A phenylalanine one place from the C-terminus is the most distinctive residue of the site considered here on the putative ribosomal protein YlxQ from Clostridia. It lies in a loop, and the site also takes in helix and strand residues. The binder is a nanobody (VHH), numbered sequentially along its chain. All structures and binding outcomes below are computational predictions, and none comes from an assay.

Target sequence: MNNMKNIYSLLGISQKAGKVVSGETKTEWAVRRGKVNLVIIAADSSENTIKKFITLCQNYNVEYRVFGEKDKIGHSIGKNRRAVIAISDPNLTKVIIAKIDSKQFC

Starting nanobody: QVQLQESGGGLVQAGGSLRLSCAASGSRFIINGTGWYRQAPGKLRELVAAIFGGDRTDYADSVKGRFTISRDNAKNTVYLQMNSLKAEDTAVYYCNAFAYVNGRLYSYWGQGTQVTVSS

Folding the sequences together gives this model.
């Protein structure tokens, strides 16, 4: 039932709750400091960016998903294009992951 | 484009074990999730196990505790360890992966590998 629009709405809710870190530099530091539960990497990001953040998340044992588009991610949180954001809330992480994953194996 | 190759199927006695492999190859792809499906003769294809980024896993109730899905990211290979096999596990097992290619998400399937469990 839910579509991509519902996932972007959850990102917006997360931002309003103060639970989003956005941008490559800020997200990298938040991962290294253990401050985030989920990294979202836009699917239209450069290959180098995607590989960098997948490797970073694997090394720090942080959950990640490749999802969405830079423009739509940025818009959902009231910002310009964002290749990378992170969620700093375990409960929002669980809900967002469930919605992303349900789209892949219906 | 992405190609998936399953291996590790065969004939095994009930109570035995098999390990299936699904190796992904191709150029410029990023796998977002991989699943194993199975289809027995006369039955619908069913999801058996799935693994996502961050190694989150999901299992069908009928295989929980007996099957384990895992991933080797360096090899782009996903494994299905099948223990305590039963006759009802007999099926063709298919690997399915969702991969980003040029910023778009595509679904890819392998050709399948036969698993036969004799009683």
């Amino acid at each position: 039932m839910n579509n991509m629009k519902n996932i972007y709405s959850l990102l917006g809710i997360s931002q309003k709750a103060g639970k989003v870190v956005s941008g490559e530099t800020k997200t990298e530091w938040a991962v290294r400091r253990g401050k985030v539960n989920l990294v979202i990497i836009a699917a239209d990001s450069s290959e180098n960016t995607i590989k960098k953040f997948i490797t970073l998340c694997q090394n720090y044992n942080v959950e990640y998903r490749v999802f969405g588009e830079k423009d739509k991610i940025g818009h959902s949180i009231g910002k310009n294009r964002r290749a990378v954001i992170a969620i700093s809330d375990p409960n929002l992480t669980k809900v967002i992951i469930a919605k992303i994953d349900s789209k892949q194996f219906c | 484009q992405v190609q998936l190759q399953e291996s590790g199927g065969g004939l095994v006695q009930a109570g035995g074990s098999l390990r299936l492999s699904c190796a992904a190859s191709g150029s410029r792809f990023i796998i977002n999730g991989t699943g194993w499906y199975r289809q027995a003769p006369g039955k619908l294809r069913e999801l058996v196990a799935a693994i996502f980024g961050g190694d989150r896993t999901d299992y069908a109730d009928s295989v929980k505790g007996r099957f384990t899905i895992s991933r080797d990211n360096a090899k782009n290979t996903v494994y299905l360890q099948m223990n305590s096999l039963k006759a009802e596990d007999t099926a063709v097992y298919y690997c399915n992966a969702f991969a980003y290619v040029n910023g778009r998400l595509y679904s890819y399937w392998g050709q399948g590998t036969q698993v036969t469990v004799s009683s």

Each variant is built on and compared with the baseline, the best design so far. The starting nanobody is the first baseline, and it cannot be placed on the target with confidence.

## Variant 1: N96L

N96L replaces a polar CDR3 residue that has no assignable contacts with a hydrophobic one. Predicted binding is weaker. The pose remains uncertain, so contacts offer no explanation.

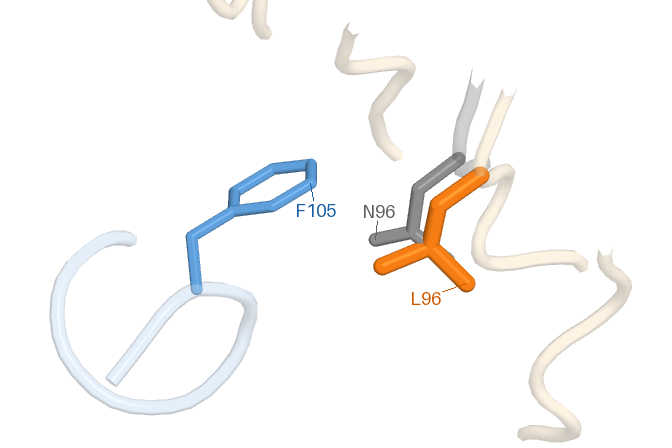
N96L near target F105, with the old side chain in gray, the new one in orange and target residues in blue. Dashes in these pictures mark polar contacts in a single prediction; a bond that most other predictions lack is treated as absent in the text.

## Variant 2: T34P

T34P puts proline into CDR1, at a threonine with no known target partner. This variant is a poorer predicted binder and still lacks a reliable pose. Proline may restrict the backbone unfavorably.

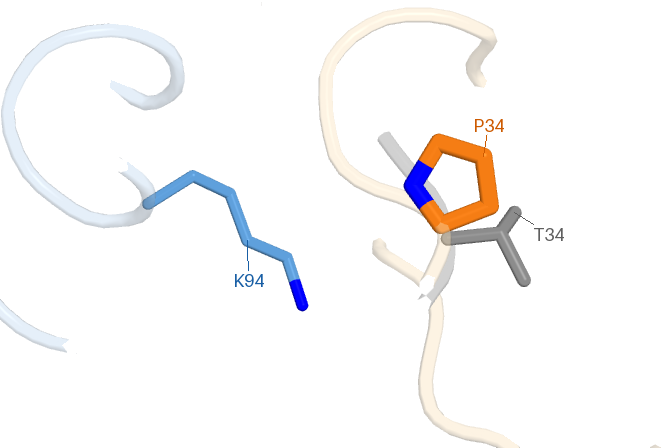
T34P near target K94, with the old binder laid onto the new pose.

## Variant 3: F52P+G54R

F52P+G54R changes two CDR2 residues whose contacts are undefined. The modelled interaction gets weaker. No dependable pose emerges, and the effects of the two mutations cannot be separated.

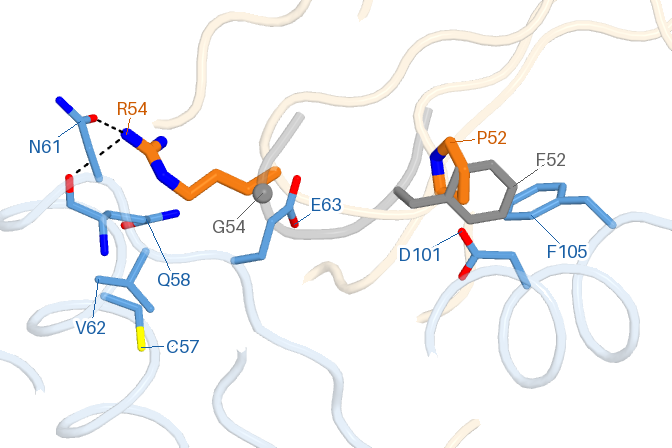
F52P+G54R with target residues including Q58, E63, D101 and F105.

## Variant 4: F98Y

F98Y adds a hydroxyl to a CDR3 ring that so far has no defined contacts. The mutation is predicted to stabilize the complex, and a confident pose appears. Y98 rests against target Q104 and F105 and hydrogen-bonds to the F105 backbone. Tyrosine probably suits this loop by combining an aromatic face with a polar tip. F98Y enters the baseline.

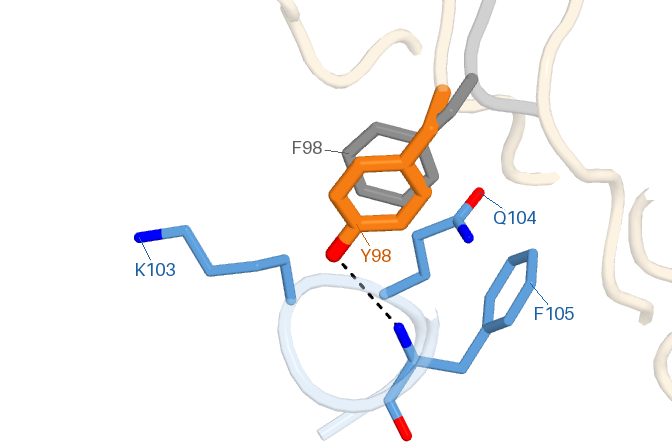
F98Y with target K103, Q104 and F105.

## Variant 5: G33P

G33P replaces a CDR1 glycine whose backbone hydrogen-bonds to target Q104. Predicted binding is much weaker, and the pose becomes unreliable. Proline has no amide hydrogen and limits backbone angles, either of which could disrupt the way this baseline meets Q104.

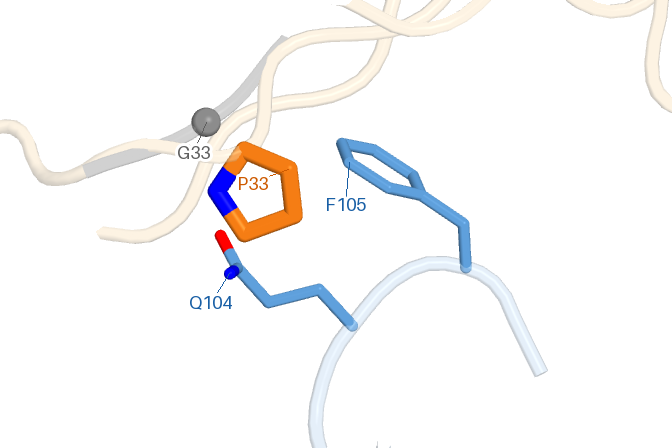
G33P with target Q104 and F105, the variant laid onto the earlier design's pose.

## Variant 6: R56S

R56S shortens a CDR2 arginine that forms a salt bridge with target D101 but also lies near the like charge of target R65. The change is predicted to destabilize the complex. S56 hydrogen-bonds to target E63, while the salt bridge and the bond from binder G33 to target Q104 disappear. Relief from repulsion apparently does not cover these losses.

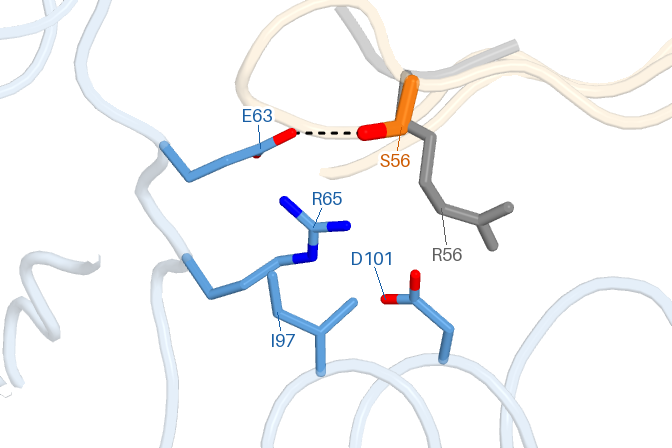
R56S with target E63, R65, I97 and D101.

## Variant 7: L105V

L105V trims a CDR3 leucine that makes no consistent contact with the target. The variant is a poorer predicted binder and can no longer be placed confidently. The contacts do not explain why.

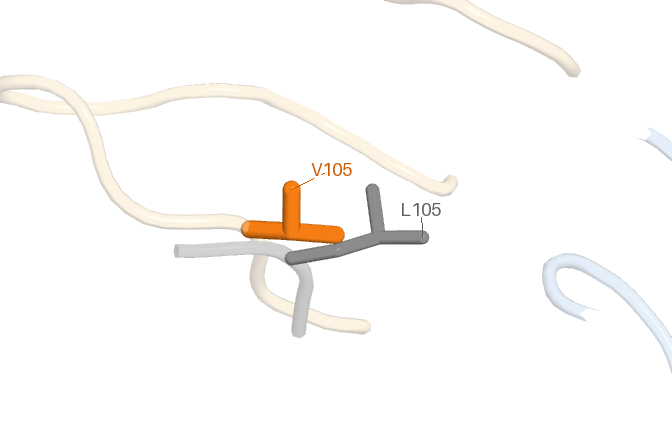
L105V, with no target residue close enough to be drawn.

## Variant 8: F52R

F52R exchanges the CDR2 ring lying against target D101, Q104 and F105 for a positive side chain. Predicted binding is essentially unchanged. R52 still lies along D101 and F105 and adds a salt bridge to D101, but its packing with Q104 and the backbone bond from binder G33 are lost. Gains and losses seem to cancel, and the baseline keeps F52.

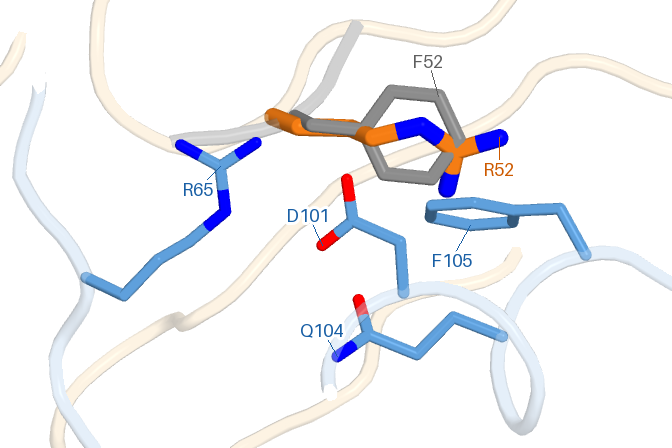
F52R with target R65, D101, Q104 and F105.

## Variant 9: Y98N

Y98N removes the CDR3 ring that contacts target Q104 and F105 and hydrogen-bonds to the F105 backbone. The modelled interaction gets weaker. N98 touches Q104 and bonds to its backbone but no longer engages F105. Taken with F98Y, this suggests that the position benefits from both a ring and a polar group.

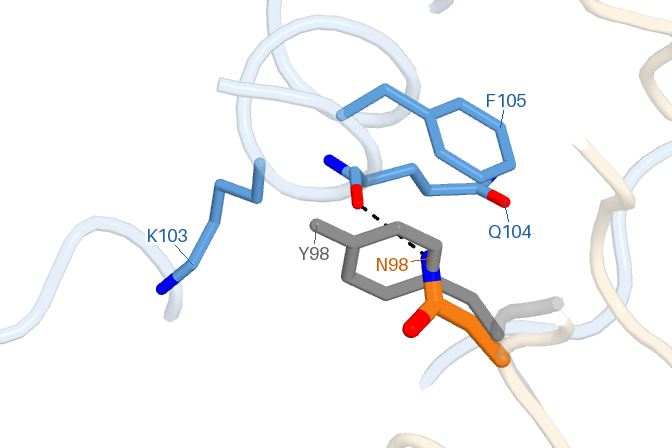
Y98N with target K103, Q104 and F105.

## Variant 10: G54E+R56S

G54E+R56S alters a CDR2 glycine that grazes target E63, Y64 and R65, along with the arginine paired with target D101. The combination is predicted to destabilize the complex severely, leaving no trustworthy pose. R56S alone costs less on the same baseline, so the glutamate probably adds harm, perhaps by crowding the strand or repelling E63.

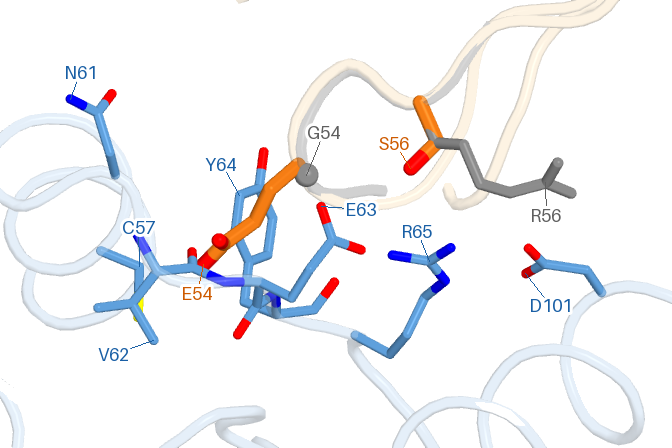
G54E+R56S with target residues including E63, Y64, R65 and D101, the variant laid onto the earlier design's pose.

## Variant 11: N32L+L105V

N32L+L105V changes a CDR1 asparagine that only brushes target V66 and Q104, and the CDR3 leucine without a steady partner. Predicted binding is much stronger, and both mutations join the baseline.

Binder L32 now sits against target V66, while binder V105 lightly touches target A43 and V66. The surrounding interface also shifts. Binder I30 gains contact with target K51, and binder Y98 and Y100 form hydrogen bonds to the backbones of target Q104 and S45, respectively. Y100 gives up its packing with A43 and V66, and the bond from binder G33 to Q104 is lost.

A hydrophobic match between leucine and V66 is a plausible cause, since L105V alone is unfavorable. However, N32L is not tested alone, and the mutations may depend on each other.

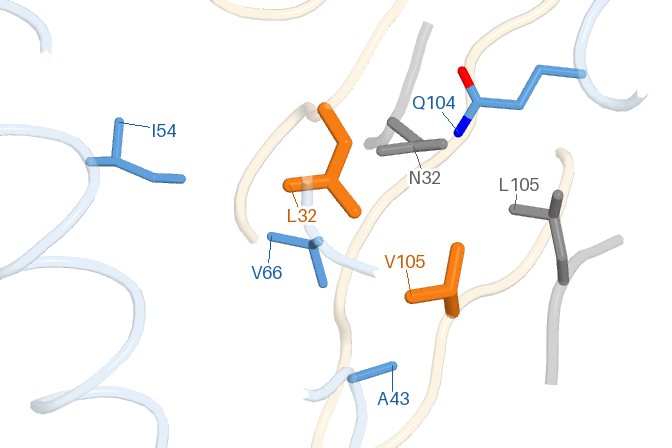
N32L+L105V with target A43, I54, V66 and Q104.

## Variant 12: R56S

R56S is now made on the new baseline, where the arginine still pairs with target D101 close to target R65. The result is a far poorer predicted binder. Serine again hydrogen-bonds to target E63. No contact is lost elsewhere this time, which points to the salt bridge itself as the valuable feature.

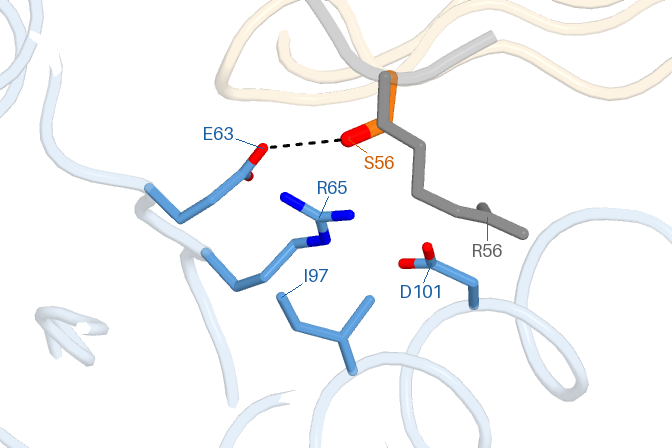
R56S with target E63, R65, I97 and D101.

## Variant 13: G33P

G33P now replaces a glycine that only skims target F105 and has no hydrogen bond to target Q104. The modelled interaction gets stronger, and the mutation is carried forward. P33 nestles against Q104 and F105, while binder F52 gains packing with Q104 and binder R56 with target D101.

The contrast with variant 5 probably reflects the rearranged interface. With no backbone bond left to break, proline can add nonpolar surface and perhaps stiffen CDR1 at little cost.

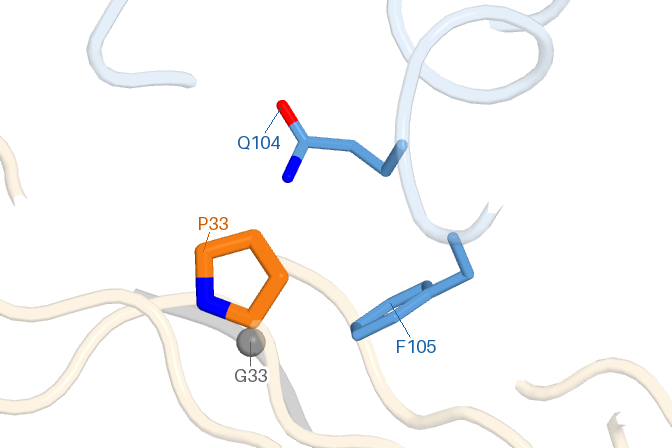
G33P with target Q104 and F105.

## Variant 14: F52W+G54D

F52W+G54D enlarges the CDR2 ring that meets target D101, Q104 and F105, and puts an acid in place of the glycine beside target E63, Y64 and R65. Predicted binding is far weaker, with no reliable pose. Crowding by tryptophan or repulsion between aspartate and E63 could be responsible, but neither mutation is isolated.

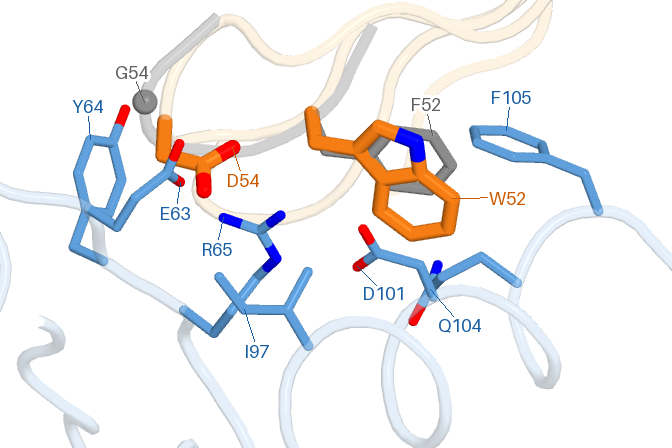
F52W+G54D with target residues including E63, R65, D101 and F105, the variant laid onto the earlier design's pose.

## Variant 15: I30A

I30A cuts back a CDR1 side chain that leans on I50 and K51 in a target helix. It is predicted to destabilize the complex greatly, and confidence in the pose is lost. Alanine is probably too short to cover I50 and the aliphatic stem of K51.

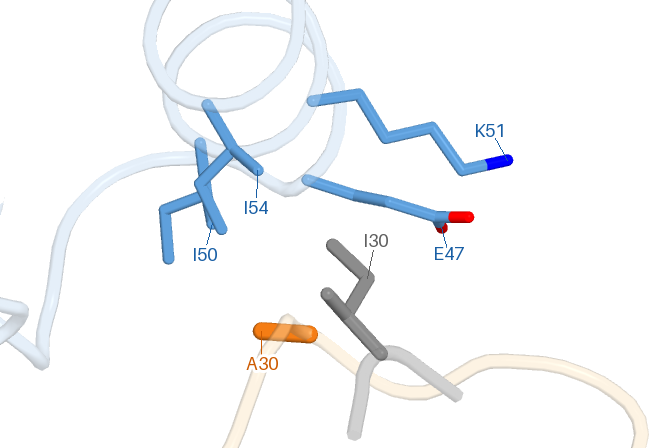
I30A with target E47, I50, K51 and I54, the variant laid onto the earlier design's pose.

## Variant 16: G53A

G53A adds a methyl group to a CDR2 glycine whose backbone hydrogen-bonds to target R65. The modelled interaction gets much weaker. A53 contacts target Y64, but the hydrogen bond is gone and binder F52 loses its packing with target Q104. Even this small side chain appears to disturb the close fit of CDR2 against the strand.

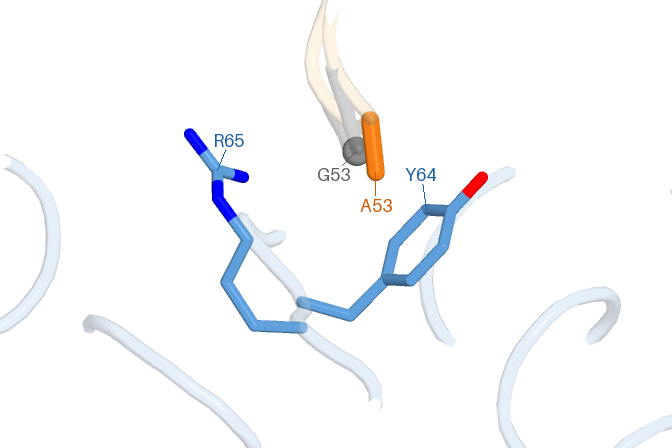
G53A with target Y64 and R65.

## Variant 17: R28N

R28N neutralizes a CDR1 arginine that forms a salt bridge with target E47. Predicted binding stays about the same, although N28 makes only glancing contact with E47. The ion pair may be exposed enough for water to compensate for its loss. R28 remains in the baseline.

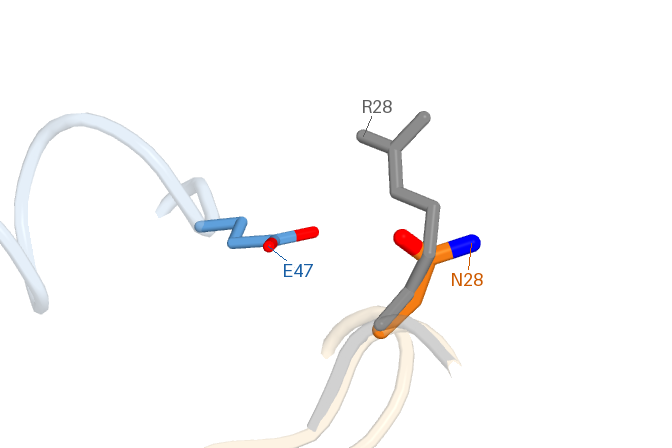
R28N with target E47.

## Variant 18: G54K+N96P

G54K+N96P replaces the CDR2 glycine bordering target E63, Y64 and R65, and a CDR3 asparagine in faint contact with target F105. This variant is a much poorer predicted binder, and its placement is uncertain. Lysine may not fit beside the strand, or proline may distort the base of CDR3, and the variant cannot distinguish these possibilities.

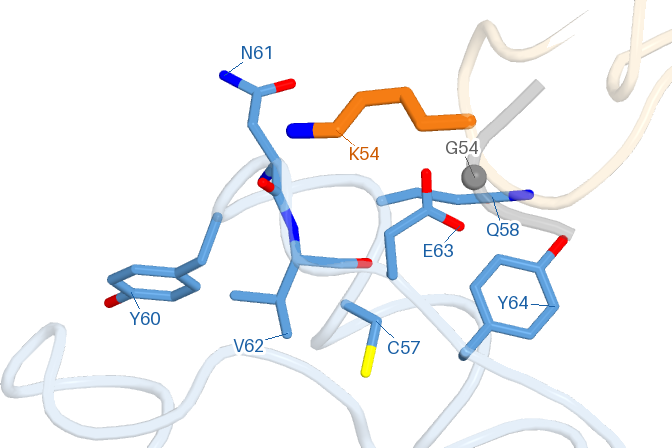
G54K with target residues including Q58, N61, E63 and Y64, the variant laid onto the earlier design's pose.

## Variant 19: G35L

G35L introduces a bulky side chain at a CDR1 glycine just within reach of target F105. Predicted binding is much weaker, and no dependable pose remains. Leucine probably occupies space that the F105 ring needs.

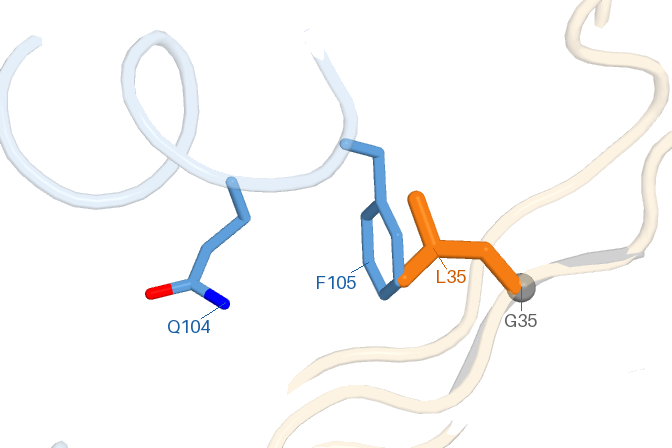
G35L with target Q104 and F105, the variant laid onto the earlier design's pose.

## The resulting design

The best design is variant 13, which carries N32L+G33P+F98Y+L105V. It is a far better predicted binder than the starting nanobody, and its interface is modelled with confidence.

Final nanobody: QVQLQESGGGLVQAGGSLRLSCAASGSRFIILPTGWYRQAPGKLRELVAAIFGGDRTDYADSVKGRFTISRDNAKNTVYLQMNSLKAEDTAVYYCNAYAYVNGRVYSYWGQGTQVTVSS

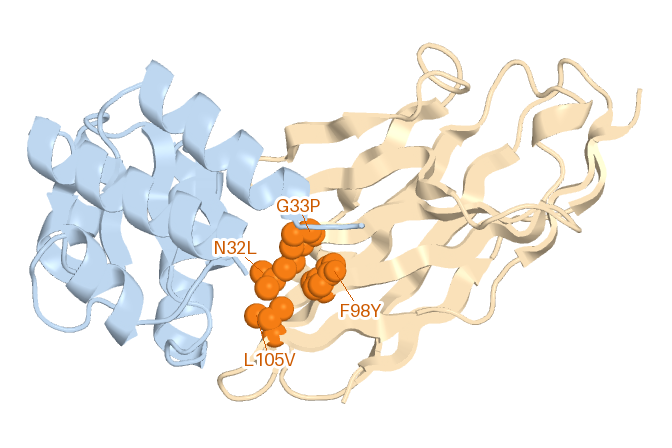
The whole final complex, with the target in pale blue, the binder in pale orange and side chains that differ from the start as orange spheres.

## What the predictions favor

The predictions favor a pocket around target F105, lined by binder P33, A50, F52 and Y98 and by framework residues Y37 and L47. Tyrosine does better at binder position 98 than phenylalanine or asparagine, while position 52 accepts arginine about as well as phenylalanine on the baseline tested. Proline at 33 helps only in the background where the backbone bond to target Q104 is already absent.

Beyond the pocket, the modelled interface rests on hydrophobic side chains at binder position 30, against target I50 and K51, and probably at 32, against target V66. Binder Y100 lies against target E47 and I50 and hydrogen-bonds to the backbones of S45 and E47, although it is never varied. Among the salt bridges, the one from binder R56 to target D101 appears worth keeping despite nearby R65, whereas the one from binder R28 to target E47 seems dispensable.

The predictions argue against shortening binder I30 or R56, or adding side chains at binder G35 and G53, where close approach to the target seems to need glycine. Glycine is also the safer choice at binder position 54, since every variant with a charged residue there is a poorer predicted binder, though each carries a second mutation.